Nanobody design against an Erysipelothrix YbaK-associated domain

The surface covered by this nanobody combined exposed hydrophobic side chains, accessible backbone and a cluster of basic residues. It belonged to a YbaK/aminoacyl-tRNA synthetase-associated domain-containing protein from Erysipelothrix. The structures and binding effects described here, however plausible, were computed and never measured.

Target sequence: MKNQYGQQITDLLHELNIEYREDHHEPIFSVEVEIPELPGPQIKYLLVKPKKTEHEFYLILAHDEKHPDLKDLQAQLGTKRLTFPTSEEMSELIGVEFGSLTAASVIADKNHEITVIVDEAINRDDTIGIHPNDNSITYTIAFKDLERYLDHLGYTPRYIPLLDKE

Starting nanobody: EVQLLESGGGLVQPGGSLRLSCAASGRTKGLYQMAWFRQAPGKERELVSEILDEDDTDYADSVKGRFTISRDNSKNTLYLQMNSLKPEDTAVYYCNAIHYTRFGWDDYWGQGTLVTVSS

Numbering ran sequentially along each chain, without an antibody scheme. All substitutions were in the binder, and each variant was built on and compared with the current lead, initially the starting nanobody.

The first variant combined Asp53→Gly, Thr101→Arg and Trp105→Arg. In CDR2, Asp53 had paired with target Lys165; in CDR3, Thr101 had touched target Ser30, and Trp105 target Met90 and Phe98. Predicted binding was essentially unchanged. Arg101 reached target Val31 and Arg105 hydrogen-bonded to the target backbone, perhaps offsetting the lost salt bridge.

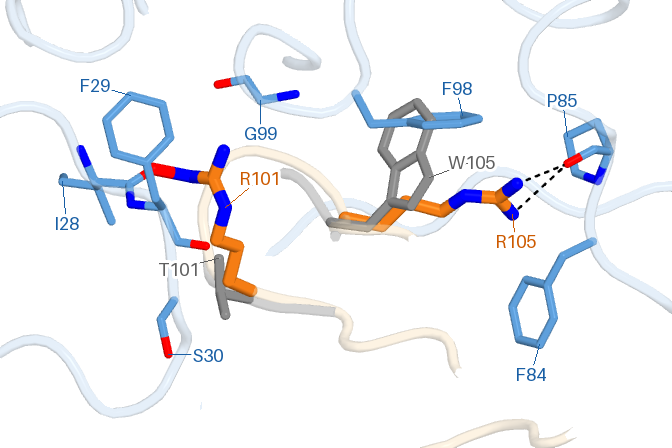
Trp105→Arg and Thr101→Arg near target Ser30, Pro85 and Phe98, with old side chains gray, new ones orange and target residues blue. In every panel, a dashed line is a polar contact in that particular model; the discussion ignores those that don't recur across predictions.

Next, Thr101→Arg was paired with Arg102→Tyr. Thr101 had rested on target Ser30, while Arg102 had hydrogen-bonded to target Gln42 and, through its backbone, Asp64. The pair was predicted to weaken binding. No reliable pose emerged, so contacts offered no explanation.

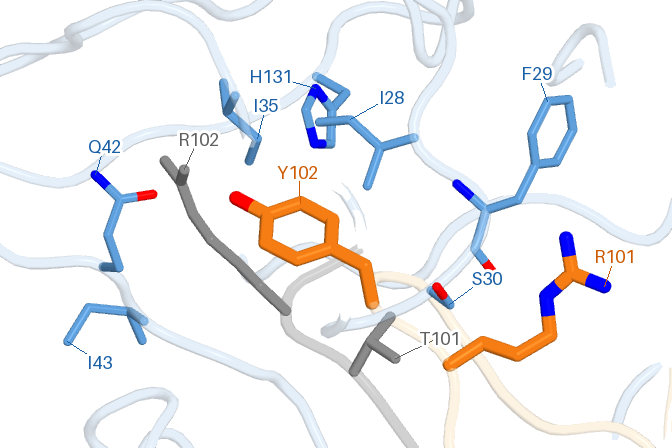
Arg102→Tyr and Thr101→Arg near target Ser30, Ile35 and Gln42.

Arg27→Thr in CDR1 and Phe103→Glu in CDR3 replaced a salt bridge partner of target Glu32 and a ring lying against target Ile28 and His131. Predicted affinity held steady. Thr27 made no lasting contact, but Glu103 hydrogen-bonded to target His131 and the Leu101 backbone, which may have compensated.

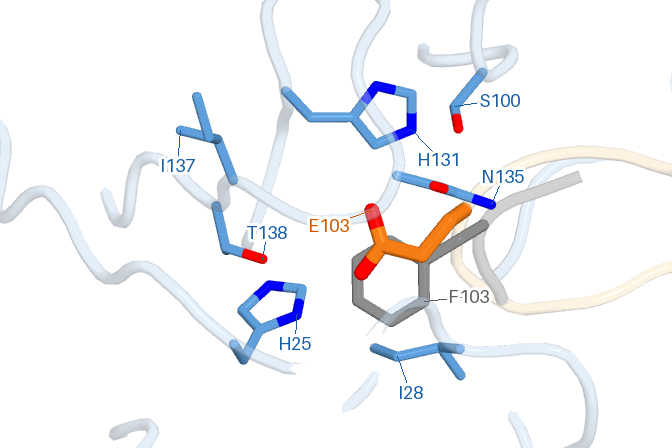
Phe103→Glu near target Ile28, His131 and Asn135.

The fourth variant carried Gly26→Arg, Leu52→Ala and Ile98→Val. Gly26 had made no steady contact, whereas Leu52 had touched target Leu70 and Ile98 target Phe84. Together they were predicted to be harmless. Both shortened side chains lost their partners, a cost possibly balanced by a salt bridge from Arg26 to target Glu32.

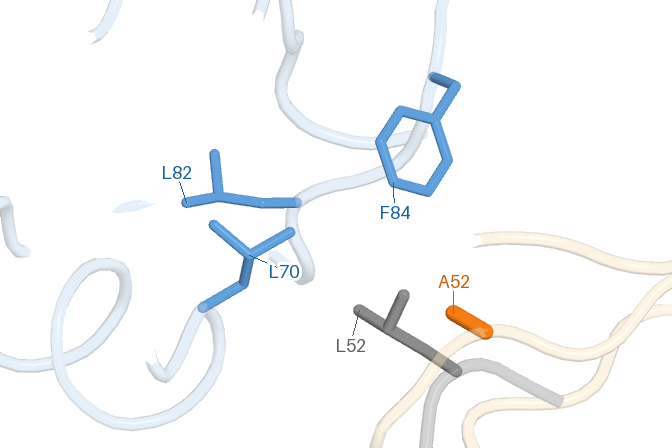
Leu52→Ala near target Leu70 and Phe84.

Asp53→Glu, Tyr100→Asn and Phe103→Ser altered the partners of target Lys165, Leu46 and the Ile28/His131 pair, respectively. The modelled interface neither improved nor deteriorated. Glu53 kept the salt bridge but approached the like-charged target Asp69. Asn100 hydrogen-bonded to target Lys44 and Tyr45, and Ser103 to His131 and nearby backbone, so polar bonds apparently stood in for aromatic packing. The starting nanobody remained the current lead.

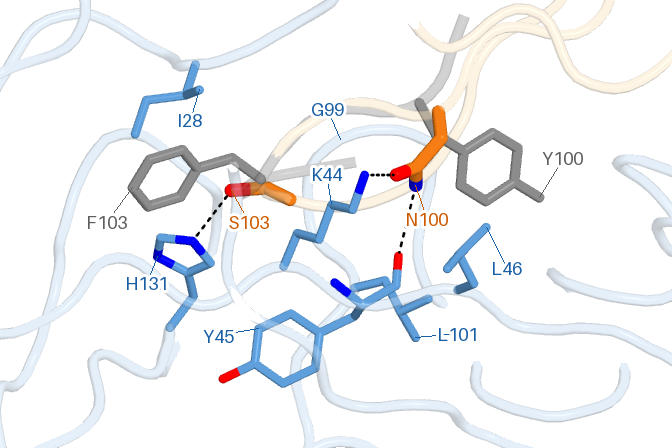
Phe103→Ser and Tyr100→Asn near target Lys44, Tyr45 and His131.

In CDR2, Asp55→Gly and Asp58→Arg removed acids that had grazed target Lys71 and paired with target Lys51, respectively. Predicted affinity fell. The pose was too uncertain to interpret, though replacing acids with net positive charge beside lysines could have been unfavorable.

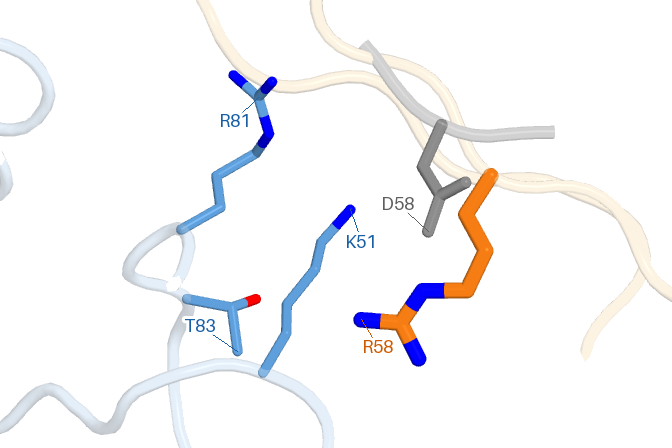
Asp58→Arg near target Lys51 and Arg81.

Trp105→Arg was then tried alone, replacing the indole that had lain against target Met90 and Phe98. Predicted binding was improved, and this variant became the current lead. Arg105 still leaned on target Phe98 and added a hydrogen bond to the Pro85 backbone, while binder Tyr100 bonded to the backbone of target Leu47. Arginine probably suited the site because its long stem could pack while its tip donated hydrogen bonds.

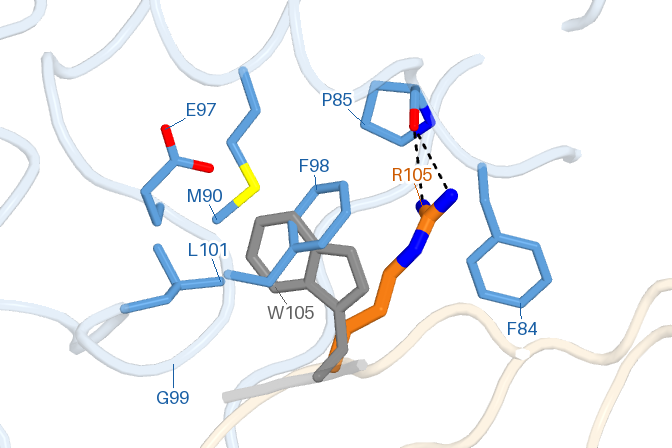
Trp105→Arg near target Pro85, Met90 and Phe98.

Leu52→Gly and Asp106→Ser changed residues that, in this lead, only brushed target Leu70 and Phe29, respectively. Predicted binding stayed about the same. Gly52 lost contact, Ser106 remained marginal, and binder Asp53 gained a hydrogen bond to target His67. There had seemingly been little to lose.

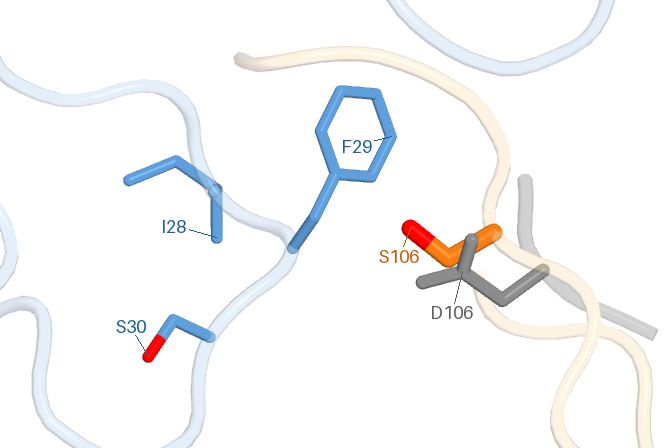
Asp106→Ser near target Phe29 and Ser30.

Phe103→Tyr came with Gly104→Val. Phe103 had been resting on target Ile28 and Ile35, and Gly104 had scarcely reached target Phe98 and Gly99. The modelled interface improved, and both substitutions were carried forward. Tyr103 lay against target Ile28, Tyr45, Thr102 and His131 and hydrogen-bonded to Thr138, while Val104 met Ile28, Ser30, Val31 and Gly99. Fuller packing likely outweighed the salt bridges lost elsewhere, though neither substitution was tested alone.

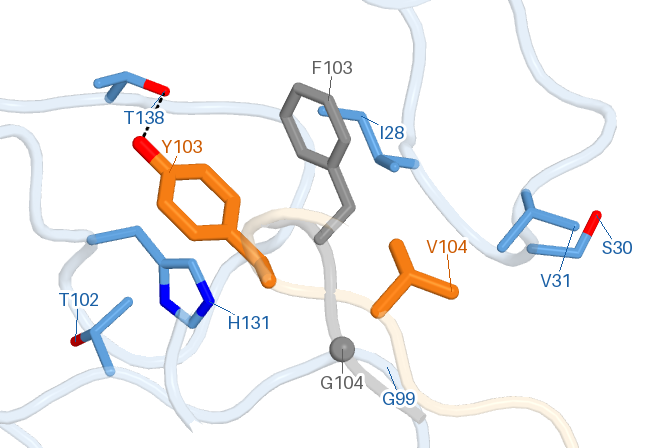
Phe103→Tyr and Gly104→Val near target Ile28, Val31, His131 and Thr138.

The tenth variant introduced Leu52→Trp, Tyr100→Met and Tyr103→Leu. Leu52 had touched target Leu70; Tyr100 had covered target Tyr45, Leu46 and Phe84 and bonded to Leu47; Tyr103 had occupied the site between target Ile28 and His131. Predicted affinity fell sharply. Trp52 shifted to target Arg81 and Thr83, Met100 lost the hydrogen bond, and Leu103 retained only target Ile28. Unlike the earlier polar replacements at 100 and 103, these offered no hydrogen bonds in return, which may have mattered alongside the bulk at 52.

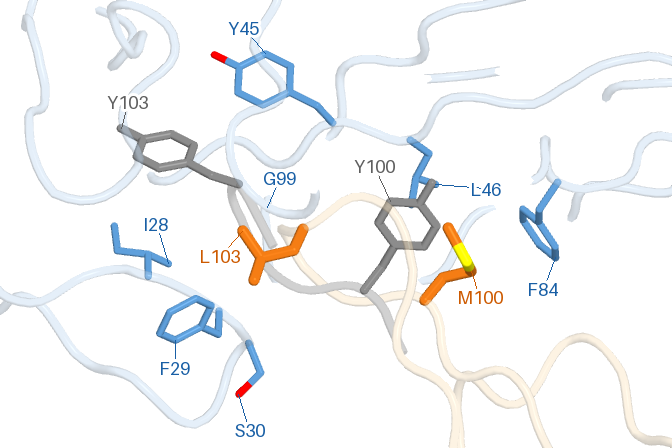
Tyr103→Leu and Tyr100→Met near target Ile28, Tyr45, Leu46 and Phe84.

Arg27→His, Asp106→Gln and Asp107→Ala were tested together. Arg27 and Asp106 had both hydrogen-bonded to the backbone of target Val31, and Asp107 had touched target Phe98. The modelled interface deteriorated badly. His27 and Ala107 disengaged, and Gln106 kept only target Ser30. Losing the hold on the Val31 loop from both sides may have contributed, since positions 27 and 106 had tolerated separate changes in earlier leads.

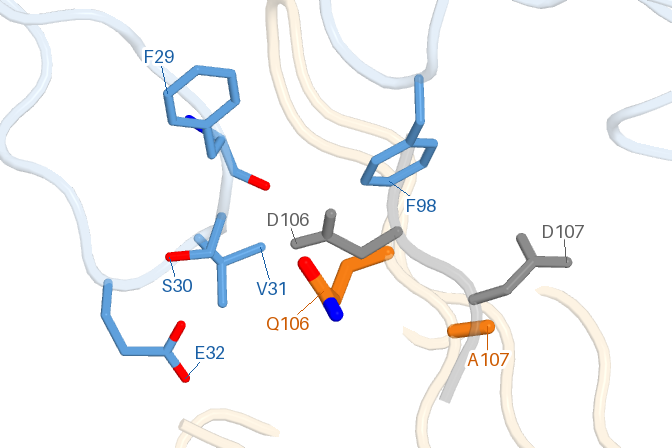
Asp106→Gln and Asp107→Ala near target Ser30, Val31 and Phe98.

Lys29→Ser, Thr101→Arg and Tyr103→Phe followed. Lys29 had lacked a steady partner, Thr101 had touched target Val31 and bonded to Asp64, and the Tyr103 hydroxyl had reached target Thr138. The set was predicted to strengthen binding and became the current lead. Ser29 stayed off the target, while Arg101 bonded to the target Val31 backbone and touched Ile35. Phe103 kept the ring's packing, suggesting that the hydroxyl was dispensable. Arg101 had not helped in earlier combinations, so any benefit probably depended on its neighbors.

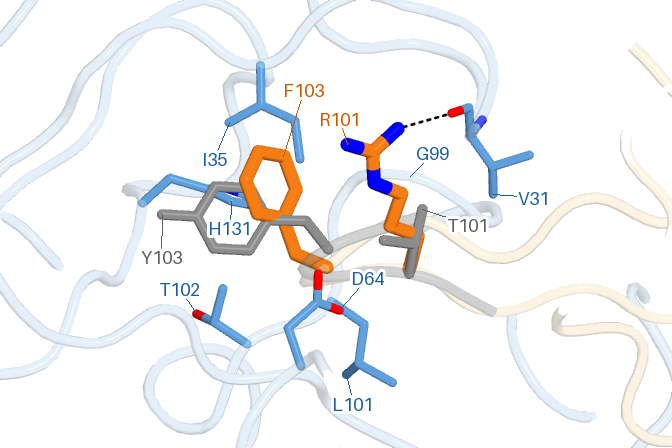
Tyr103→Phe and Thr101→Arg near target Val31, Ile35 and His131.

Leu52→Asn and Arg102→Glu replaced the partner of target Leu70 and a residue contacting target Ile35, Gln42 and Asp64. Predicted binding was greatly reduced. Asn52 only skimmed target Arg81, and binder Asp56 lost its salt bridge there. Glu102 kept the backbone bonds but set a negative charge beside target Asp64, making repulsion a likely contributor.

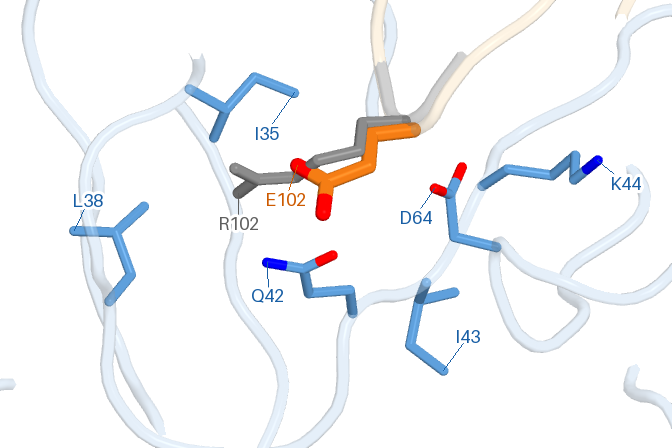
Arg102→Glu near target Ile35, Gln42 and Asp64.

Another variant joined Gln33→Met, Leu52→Ile and Arg102→Tyr. Gln33 had bonded to target Thr83 and touched Phe84, Leu52 had met target Leu70, and Arg102 had bonded to target Gln42. Predicted affinity rose, and all three were kept. Met33 stayed on target Phe84, Ile52 spanned Leu70 and Phe84, and Tyr102 added Ile28 while preserving its backbone bonds. Broader hydrophobic contact was a plausible cause. Arg101 with Tyr102 had been predicted harmful in the starting nanobody, so the surrounding sequence evidently mattered.

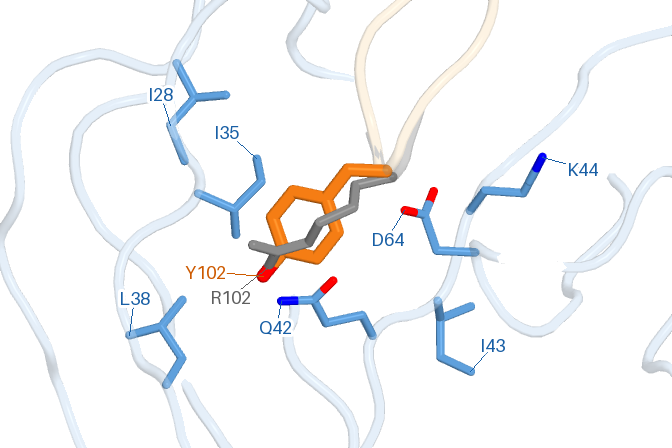
Arg102→Tyr near target Ile28, Ile35 and Gln42.

Met33→Tyr, Tyr102→Val and Asp106→Ile came next. Met33 had touched target Phe84, Tyr102 target Ile28, Ile35 and Gln42, and Asp106 had bonded to target Ser30 and Val31. Predicted binding was little changed, and the current lead stood. Tyr33 stayed on target Phe84, Val102 kept Ile35 and the backbone bonds, and Ile106 lay along Phe29, Ser30 and Val31, apparently trading hydrogen bonds for packing.

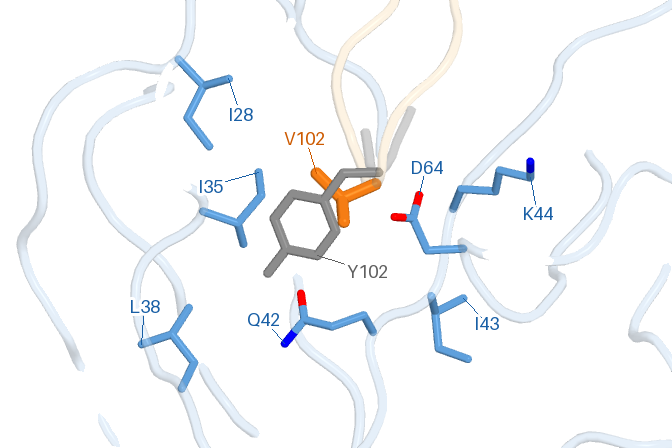
Tyr102→Val near target Ile28, Ile35 and Asp64.

The single substitution Ile98→Phe enlarged a CDR3 side chain resting on target Phe84. It was predicted to be harmful. The new ring touched the same residue, while binder Tyr32 lost its bond to target Lys66 and salt bridges formed elsewhere. The contacts gave no clear explanation, although crowding would fit the earlier tolerance of valine.

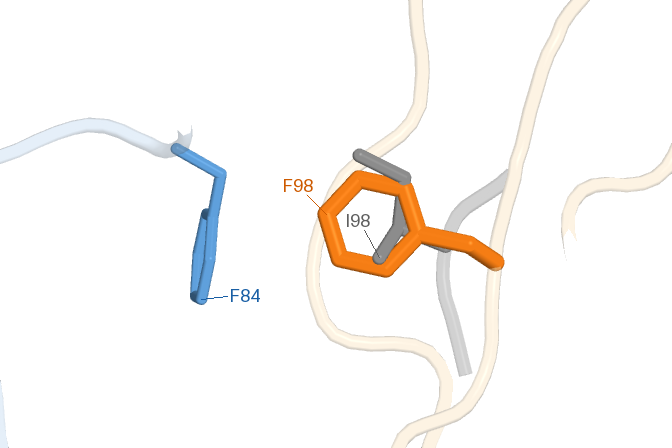
Binder Ile98→Phe beside target Phe84.

Asp53→Gly was revisited with Asp107→Glu. Asp53 had bonded to target His67 and touched Lys165; Asp107 had bonded to target Ser87 and touched Phe98. Predicted binding was reduced. Gly53 made no steady contact, and the longer Glu107 hardly reached target Ser87. The lost hydrogen bonds probably mattered, and Asp53 had lacked its bond when glycine was first tolerated there.

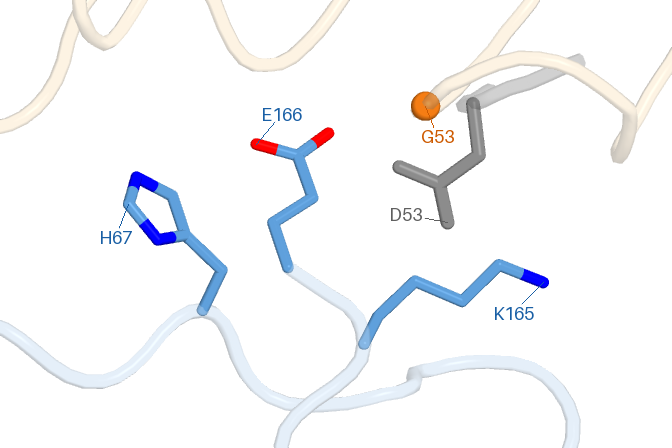
Asp53→Gly near target His67 and Lys165.

Tyr32→Met, Asp56→Ile and Tyr102→Lys were also combined. Tyr32 had hydrogen-bonded to target Lys44 and Lys66 amid Leu46, His67, Pro68 and Phe84; Asp56 had paired with target Arg81; Tyr102 had covered target Ile28 and Ile35. The modelled interface deteriorated. Met32 lost the hydrogen bonds, Ile56 exchanged the salt bridge for packing, and Lys102 bonded to target Gln42 but left both isoleucines. Any of these losses could have contributed.

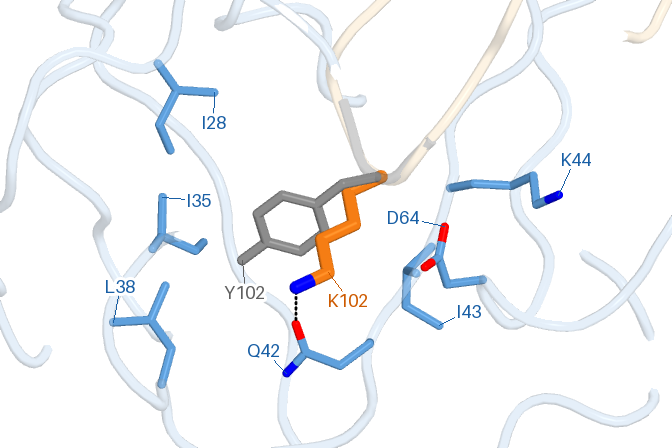
Tyr102→Lys near target Ile28, Ile35 and Gln42.

The best design overall was the fourteenth variant, carrying Lys29→Ser, Gln33→Met, Leu52→Ile, Thr101→Arg, Arg102→Tyr, Gly104→Val and Trp105→Arg. Its modelled pose was confident, and its predicted binding was far better than at the start.

Final nanobody: EVQLLESGGGLVQPGGSLRLSCAASGRTSGLYMMAWFRQAPGKERELVSEIIDEDDTDYADSVKGRFTISRDNSKNTLYLQMNSLKPEDTAVYYCNAIHYRYFVRDDYWGQGTLVTVSS

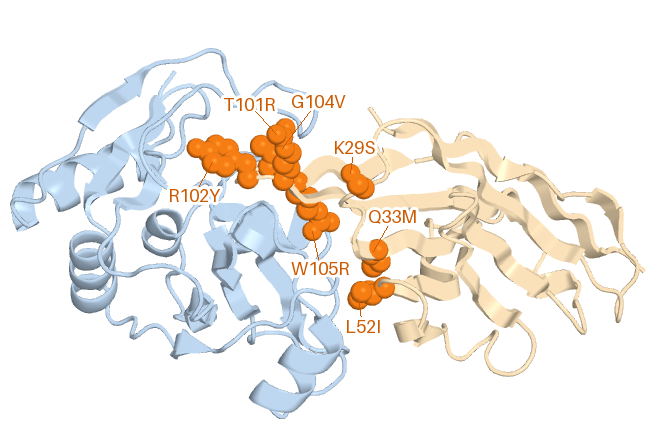
The final complex, with the target pale blue, the binder pale orange and side chains that differ from the start as orange spheres.

The predictions favored a CDR3 that combined backbone hydrogen bonds with close packing. Binder Tyr100 lay on target Leu46 and Phe84, while Tyr102, Phe103 and Val104 gathered around target Ile28. Positions 100 and 103 suited aromatic rings, though hydrogen-bonding replacements were tolerated early on. Arginines at 101 and 105 reached the target backbone, and Arg105 was the only gain isolated to one substitution. Around target Phe84, the predictions favored Tyr32 and moderately sized hydrophobic side chains at binder positions 33, 52 and 98. They also favored keeping the CDR2 aspartates facing target Lys51, His67, Arg81 and Lys165, and Asp107 beside target Ser87.

The clearest thing to avoid was a bulky ring at binder position 98. Combined substitutions also argued against an acid at 102 beside target Asp64, arginine at 58, tryptophan or asparagine at 52, and giving up hydrogen bonds or ring packing with little in return.